Biochemist: The target is an Hsp20/alpha crystallin family protein from Thermoanaerobacteraceae: MEIRQTPSPEVTGAISTGMPSWMVPPGIIPRADILDTGEQIVYLVDLAGVDPDKLVLEVSPTEIAINGPLSENFPRGTLLYAERPRGAYTRLLSLPPQADPERVSADLTNGVLVIRFAKKGRPEA

The starting design is a 66-residue minibinder: SDWDAIIFFDKDGKGITIDLAYYRSLPRKERRRRVREFKRHLEKNERPYFSEEQFRRMMRVLDELL

Predicted starting complex, target first:
């Protein structure tokens, strides 16, 4: 089962009346760096094994949301030892105020998601 | 949340950005015209680089803007 708030099935739905919010699913929180290169704000996000066909990045004026499951294109068999996390990468990261949320590009290279924002008030980066 | 942009990735990890805030800022007639132009561009130039399922998701996002 699992969550960012209480762990019931449904979480709990339960409680809130009103709401199931999202039941918080188990997720892998990827590690990330945020860099100011002078011309851009750049995120480096560790997404080893993510399925690019299901990876989605969403951007707002104040945050970015990264979601994507692990790929299943790997050998299968009986596990003899298991320590890799399972499920999907999920993370929300703040967007610094100088980053322009409408001038964003991203590429996944070697298991690292590179997100680039132009800075506000600049004609081109 | 009210997202300004959504980025989908092709099989090689290249991101394609859909700038939602831009399209929402346009008058309805202009928005529909530009969304249809972008859909046609994606069909013509980008479709081979995406899985069928991912490409449909991209098209659904664009269809919500019409």
């Amino acid at each position: 089962m699992e969550i960012r708030q209480t762990p019931s099935p449904e979480v709990t739905g339960a409680i809130s009346t009103g709401m199931p919010s999202w039941m918080v699913p188990p997720g892998i929180i990827p590690r990330a760096d945020i860099l100011d290169t002078g011309e851009q704000i750049v995120y480096l996000v560790d997404l080893a094994g993510v399925d690019p066909d299901k990876l989605v990045l969403e951007v707002s004026p104040t945050e970015i949301a990264i979601n994507g499951p692990l790929s299943e294109n790997f050998p299968r068999g009986t596990l003899l030892y298991a320590e890799r996390p399972r499920g999907a990468y999920t993370r929300l990261l703040s967007l610094p105020p100088q980053a322009d949320p409408e001038r964003v590009s991203a590429d996944l290279t070697n298991g690292v998601l590179v997100i680039r924002f132009a800075k506000k008030g600049r004609p081109e980066a | 949340s009210d997202w300004d942009a959504i980025i989908f990735f092709d099989k090689d990890g290249k991101g394609i950005t859909i700038d939602l805030a831009y399209y929402r800022s346009l008058p309805r007639k202009e928005r529909r015209r530009r969304v249809r132009e972008f859909k046609r561009h994606l069909e013509k130039n980008e479709r081979p680089y995406f899985s069928e399922e991912q490409f449909r998701r991209m098209m659904r996002v664009l269809d919500e803007l019409l």

How does it sit?

Structural biologist: Every structure and change in binding here is predicted rather than measured. The binder's first strand pairs backbone to backbone with target Leu57 and Val59, and its second with target Ala106 and Leu108. Binder Ile7 and Phe9 rest on nonpolar residues of those two target strands. Around them, binder Trp3 hydrogen-bonds to target Glu58, binder Gln54 meets target Asp53, and binder Asp4 and Asp19 lie near target Glu102.

Biochemist: What does A21H+S51N do?

Structural biologist: It is predicted to be very harmful. Binder Ala21, in the first helix, rests against target Glu102, while binder Ser51, in a loop, grazes target Asp53. The variant cannot be placed reliably, and this pair alone cannot say which edit is responsible.

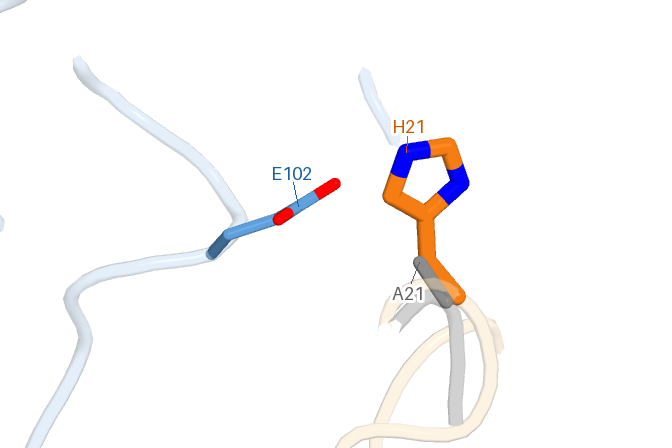
A21H near target Glu102, overlaid on the earlier pose, with the old side chain gray, the new one orange and the target blue. Throughout, dashed lines are the polar contacts of just the one model drawn; some don't hold up in repeat predictions, and the text doesn't count them.

Biochemist: And I7V?

Structural biologist: The modelled interaction gets much weaker. Binder Ile7, on the first strand, touches target Leu57, Val104 and Ala106. Valine is a carbon shorter and may span those strands less well, though there is no dependable pose to show it.

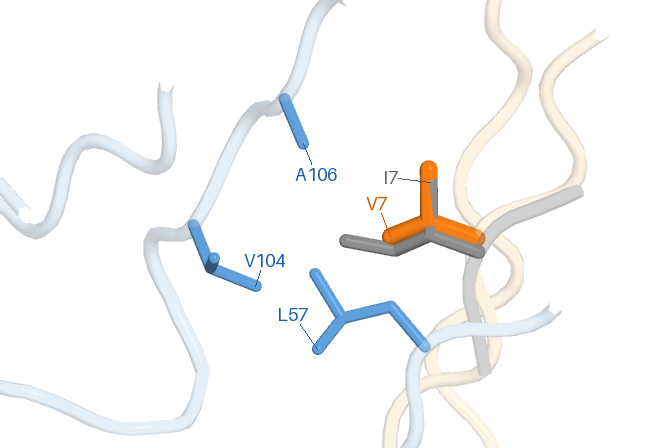
I7V overlaid on the earlier pose, with target Leu57, Val104 and Ala106.

Biochemist: What about A21H alone?

Structural biologist: That is computed to be strongly unfavorable, again without a trustworthy placement. Histidine therefore suffices to do the damage without S51N. Its ring may be too bulky where alanine's methyl meets target Glu102.

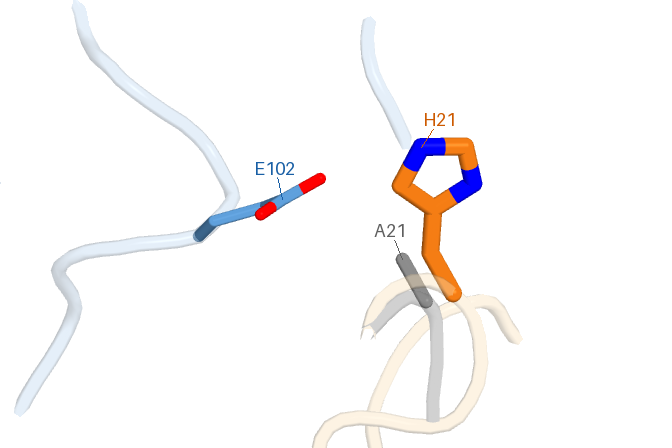
A21H overlaid on the earlier pose, beside target Glu102.

Biochemist: How does I7Q fare?

Structural biologist: It is expected to hurt badly. The variant's position is uncertain, but I infer that a polar amide is a poor match for target Leu57, Val104 and Ala106, the greasy patch that isoleucine covers.

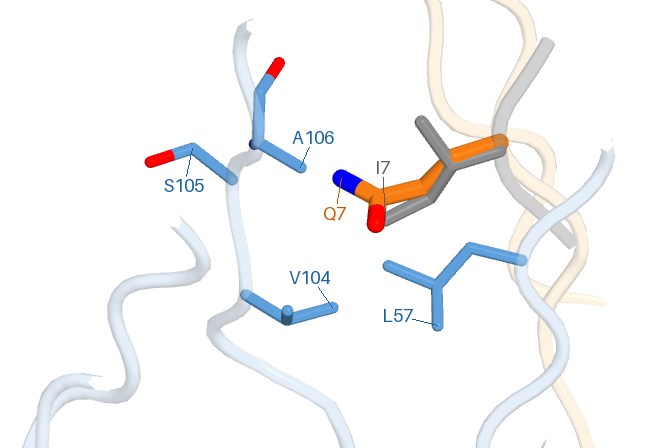
I7Q overlaid on the earlier pose, with target Leu57, Val104, Ser105 and Ala106.

Biochemist: What happens with A5E+Q54F?

Structural biologist: Predicted binding falls sharply, and no clear pose emerges. Binder Ala5 pairs with the backbone of target Val59, and binder Gln54, in the third helix, hydrogen-bonds to the backbone of target Asp53. Glutamate may be repelled by target Glu102, and a phenyl ring cannot replace glutamine's hydrogen bond. Either could be the cause.

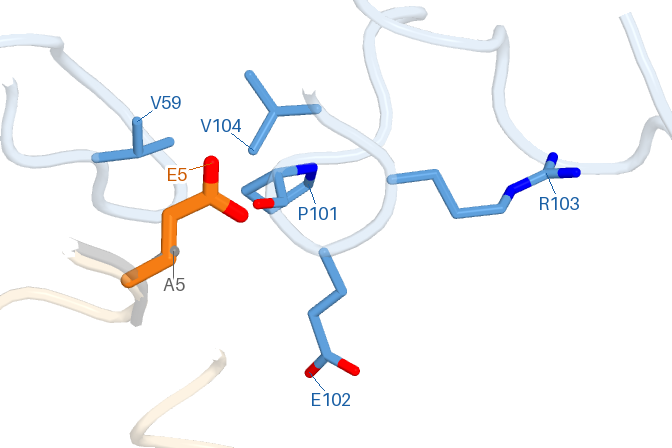
A5E overlaid on the earlier pose, with target Val59, Pro101, Glu102 and Val104.

Biochemist: And Q54S?

Structural biologist: This edit is predicted to be helpful, and the variant replaces the starting design as the incumbent. Like glutamine, serine sits against target Asp53 and hydrogen-bonds to its backbone. The contacts don't explain the gain, though a shorter side chain may give up less freedom in making that bond.

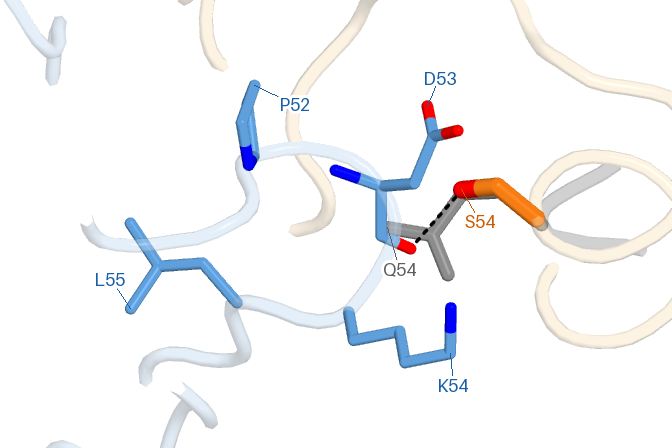
Q54S with target Pro52, Asp53, Lys54 and Leu55.

Biochemist: What comes of D12A+K14L?

Structural biologist: The pair is computed to be highly unfavorable. Binder Asp12, in the loop between the strands, only brushes target Leu108, and binder Lys14 lightly touches target Ala106 and Asp107. Such faint contacts hardly explain why the variant lacks a reliable pose. Perhaps the edits disturb the binder's own turn.

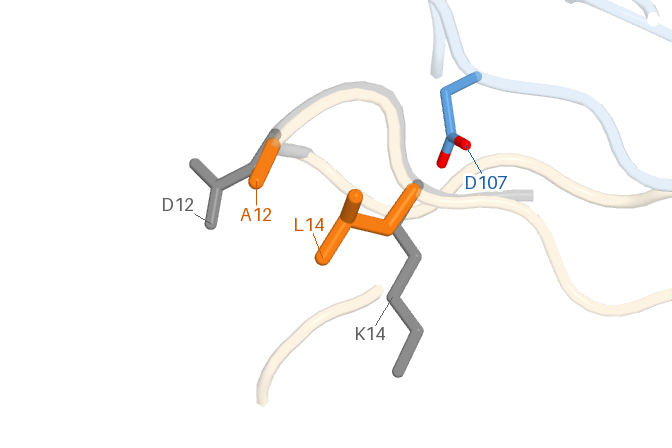
D12A+K14L overlaid on the earlier pose, near target Asp107.

Biochemist: How about A5H+S51I?

Structural biologist: The modelled interaction becomes far weaker. Binder His5 keeps the backbone bond to target Val59, adds packing with Val59, Glu102 and Val104, and hydrogen-bonds to the backbone of target Pro101. Binder Ile51 merely leans on target Asp53, where the incumbent's serine makes a hydrogen bond. Binder Trp3 also loses its bond to target Glu58, and binder Phe9 its contact with target Pro52. Those losses may outweigh the additions.

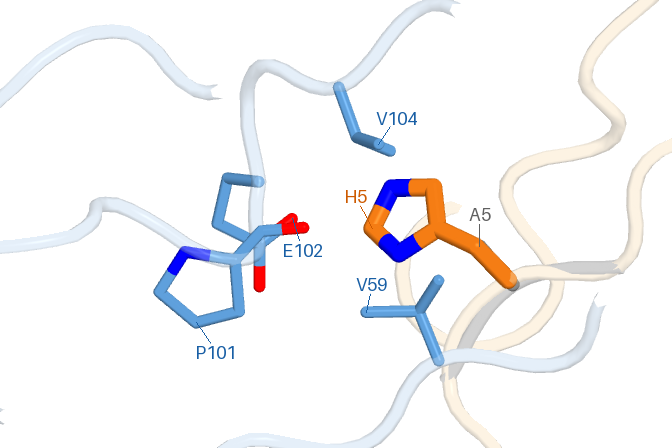
A5H with target Val59, Pro101, Glu102 and Val104.

Biochemist: And E53D+R57W?

Structural biologist: Together they are expected to hurt a great deal. In the binder's third helix, Glu53 forms a salt bridge with target Lys54, and Arg57 skims target Asp53, Lys54 and Val56. Aspartate may be too short for the bridge, or tryptophan too large for the space, but no credible pose is available to decide.

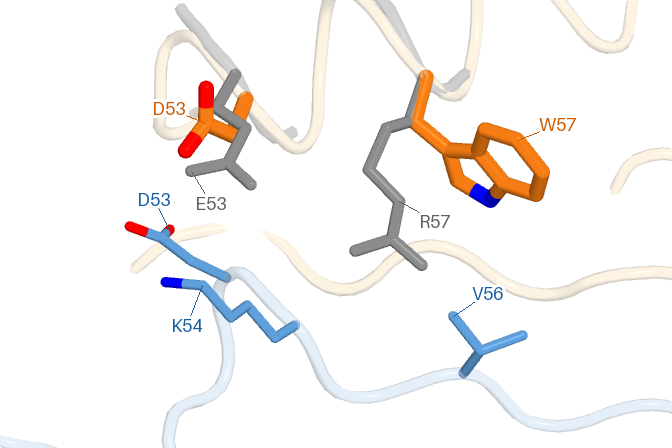
E53D+R57W overlaid on the earlier pose, with target Asp53, Lys54 and Val56.

Biochemist: What does I7V+D19K give?

Structural biologist: The modelled interaction gets stronger, and both edits join Q54S in the incumbent. Binder Val7 keeps its backbone bond and packing with target Leu57 but lets go of Val104 and Ala106, while binder Phe9 gains contact with target Val56. On the binder's second strand, Lys19 just reaches target Glu102, replacing an acid that sat near that acid. Since I7V alone is predicted to be very harmful in the starting design, charge relief is the likelier explanation, although D19K is not isolated.

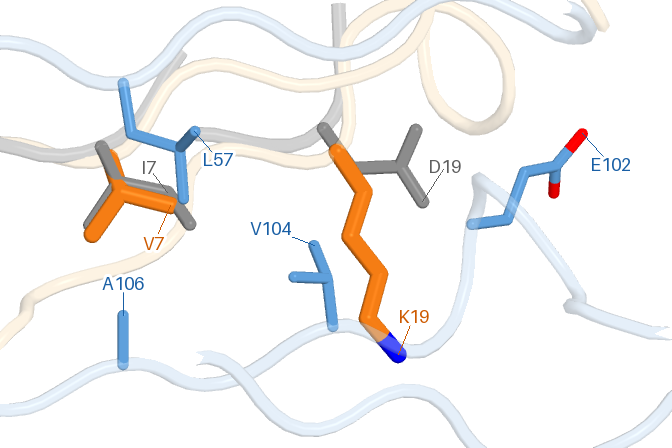
I7V+D19K with target Leu57, Glu102, Val104 and Ala106.

Biochemist: What about A5I+G15Y?

Structural biologist: That combination is predicted to be severely harmful. Binder Ile5 keeps its strand pairing and adds contact with target Glu102 and Val104. Binder Tyr15 lies against target Ser105 and Ala106, but glycine's backbone hydrogen bonds to target Ala106 and Asp107 vanish. Elsewhere the changes are mixed: binder Glu53 gains a salt bridge to target Lys54, for example, while binder Phe9 loses target Val56 and Asp107. I suspect the broken second-strand pairing, without excluding Ile5.

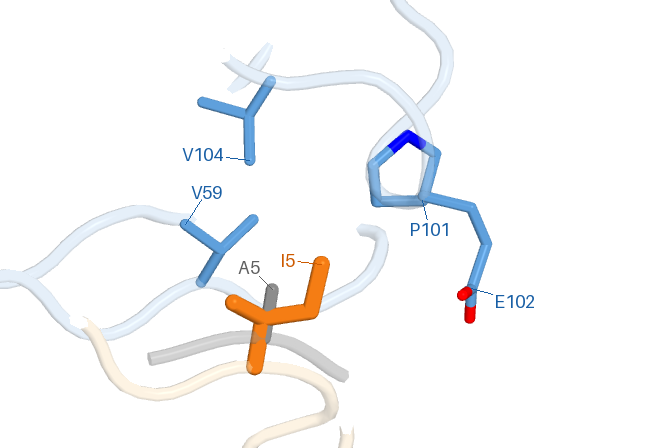
A5I with target Val59, Pro101, Glu102 and Val104.

Biochemist: And A5R+S54Q?

Structural biologist: It is computed to be very unfavorable. Binder Arg5 adds hydrogen bonds to the backbone of target Pro101 and Glu102, and binder Gln54 holds target Asp53 as serine does. However, binder Trp3 loses its bond to target Glu58, and target Asp107 loses its packing with binder Phe9 and its bond to binder Gly15. Arginine may nudge the strands out of place, but the variant also undoes Q54S, so the cause is ambiguous.

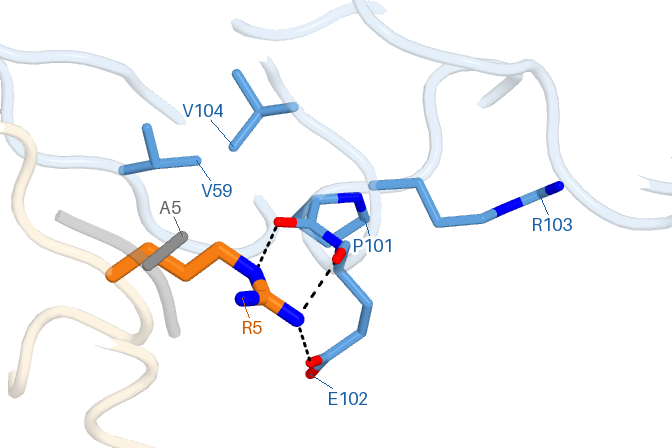
A5R with target Val59, Pro101, Glu102, Arg103 and Val104.

Biochemist: How does F9Y turn out?

Structural biologist: Modelled binding weakens greatly, leaving no dependable placement. Binder Phe9 nestles among target Leu55, Val56, Leu57, Ala106, Asp107 and Leu113. Tyrosine adds only a hydroxyl, which suggests that this mostly nonpolar pocket lacks either room or a bonding partner for it.

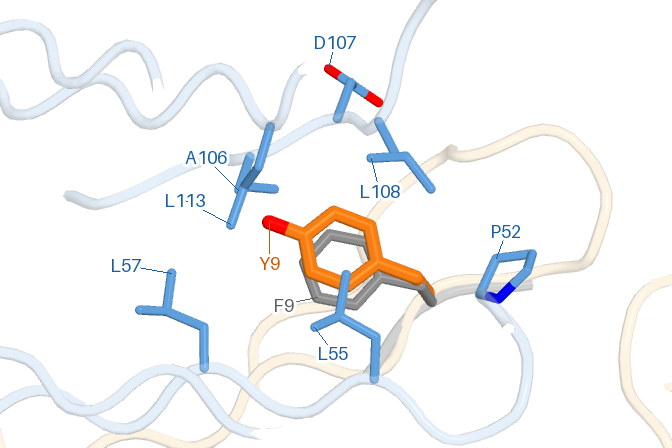
F9Y overlaid on the earlier pose, with target Leu55, Leu57, Ala106 and Leu113.

Biochemist: What of W3P+V7I?

Structural biologist: The pair is predicted to be harmless but no real improvement, so the incumbent stays. In the binder's opening loop, Pro3 gives up tryptophan's hydrogen bond to target Glu58 and its packing on Glu58, Val59, Ser60 and Ala65, retaining only glancing contact. Binder Ile7 regains target Val104 and Ala106, while binder Phe9 loses target Val56. Gains and losses may cancel, or neither edit may matter much here.

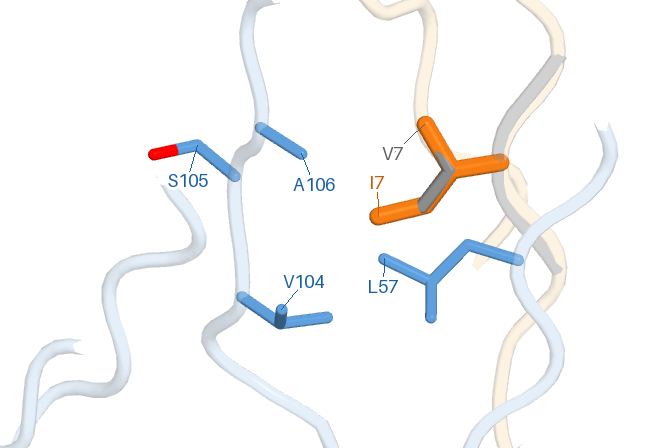
V7I with target Leu57, Val104, Ser105 and Ala106.

Biochemist: And W3R+D4S?

Structural biologist: These are expected to help, and both enter the incumbent. Binder Arg3 trades tryptophan's broad packing for a salt bridge with target Glu58, against which it still rests. Binder Ser4 keeps the backbone bond to target Val59 and contact with Pro101, loses target Pro61, and removes a negative charge near target Glu102. Both edits plausibly suit this acidic surface, though their contributions cannot be separated.

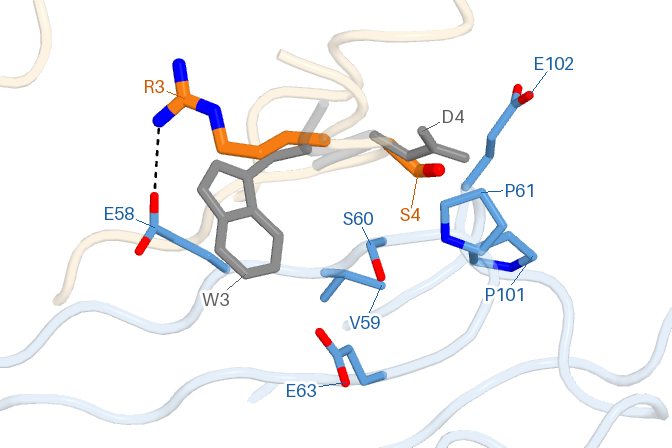
W3R+D4S with target Glu58, Val59, Pro61, Pro101 and Glu102.

Biochemist: What does D2Q change?

Structural biologist: Predicted binding is essentially unchanged, and the edit is not kept. Either side chain at this binder loop position only grazes target Ser60 and Pro61, so it probably contributes little.

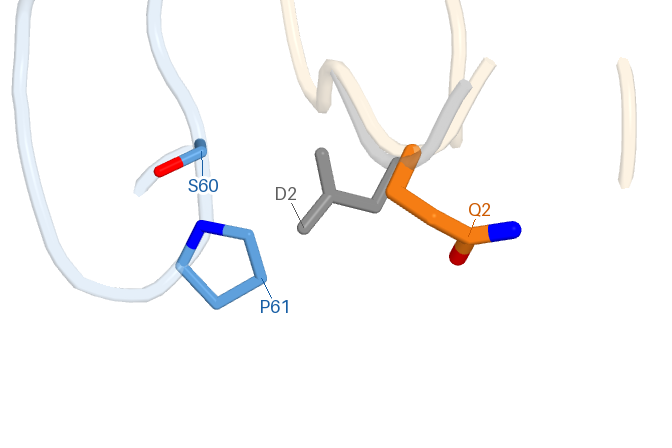
D2Q with target Ser60 and Pro61.

Biochemist: Which design comes out best overall?

Structural biologist: The incumbent carrying W3R+D4S+I7V+D19K+Q54S, which is predicted to bind far better than the start: SDRSAIVFFDKDGKGITIKLAYYRSLPRKERRRRVREFKRHLEKNERPYFSEESFRRMMRVLDELL

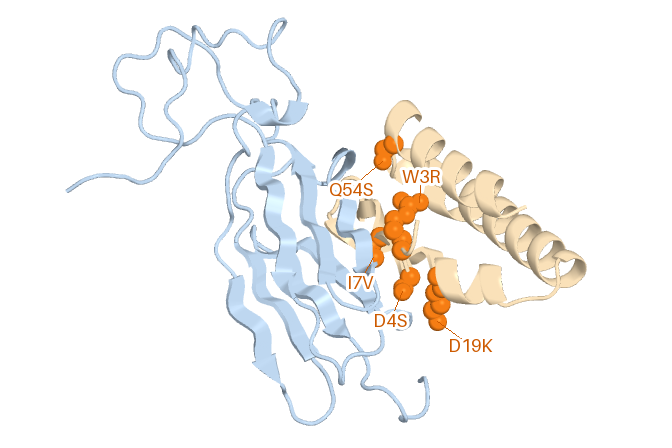
The whole final complex, with the target pale blue, the binder pale orange and the side chains that differ from the start as orange spheres.

Biochemist: So what does this target want from a binder?

Structural biologist: The predictions favor backbone pairing along both target strands, through binder positions 4, 5 and 7 on one side and Gly13 and Gly15 on the other. For the nonpolar patch, they favor phenylalanine at binder position 9 and a branched hydrophobic residue at 7, with valine succeeding only alongside Lys19.

Around that core, they favor fewer acids facing the target's acids. In the final model, binder Arg3 pairs with target Glu58, binder Ser4 is neutral, and binder Lys19 forms a salt bridge with target Glu124. Small hydrogen-bonding side chains, binder Ser51 and Ser54, suit target Asp53.

On the binder, they disfavor glutamine at 7, tyrosine at 9 and histidine at 21. More tentatively, because the evidence comes from paired edits, they favor keeping Ala5 and Gly15 small and leaving Asp12, Lys14, Glu53 and Arg57 alone. Larger side chains that add contacts while existing hydrogen bonds are lost appear to be a poor trade in these models.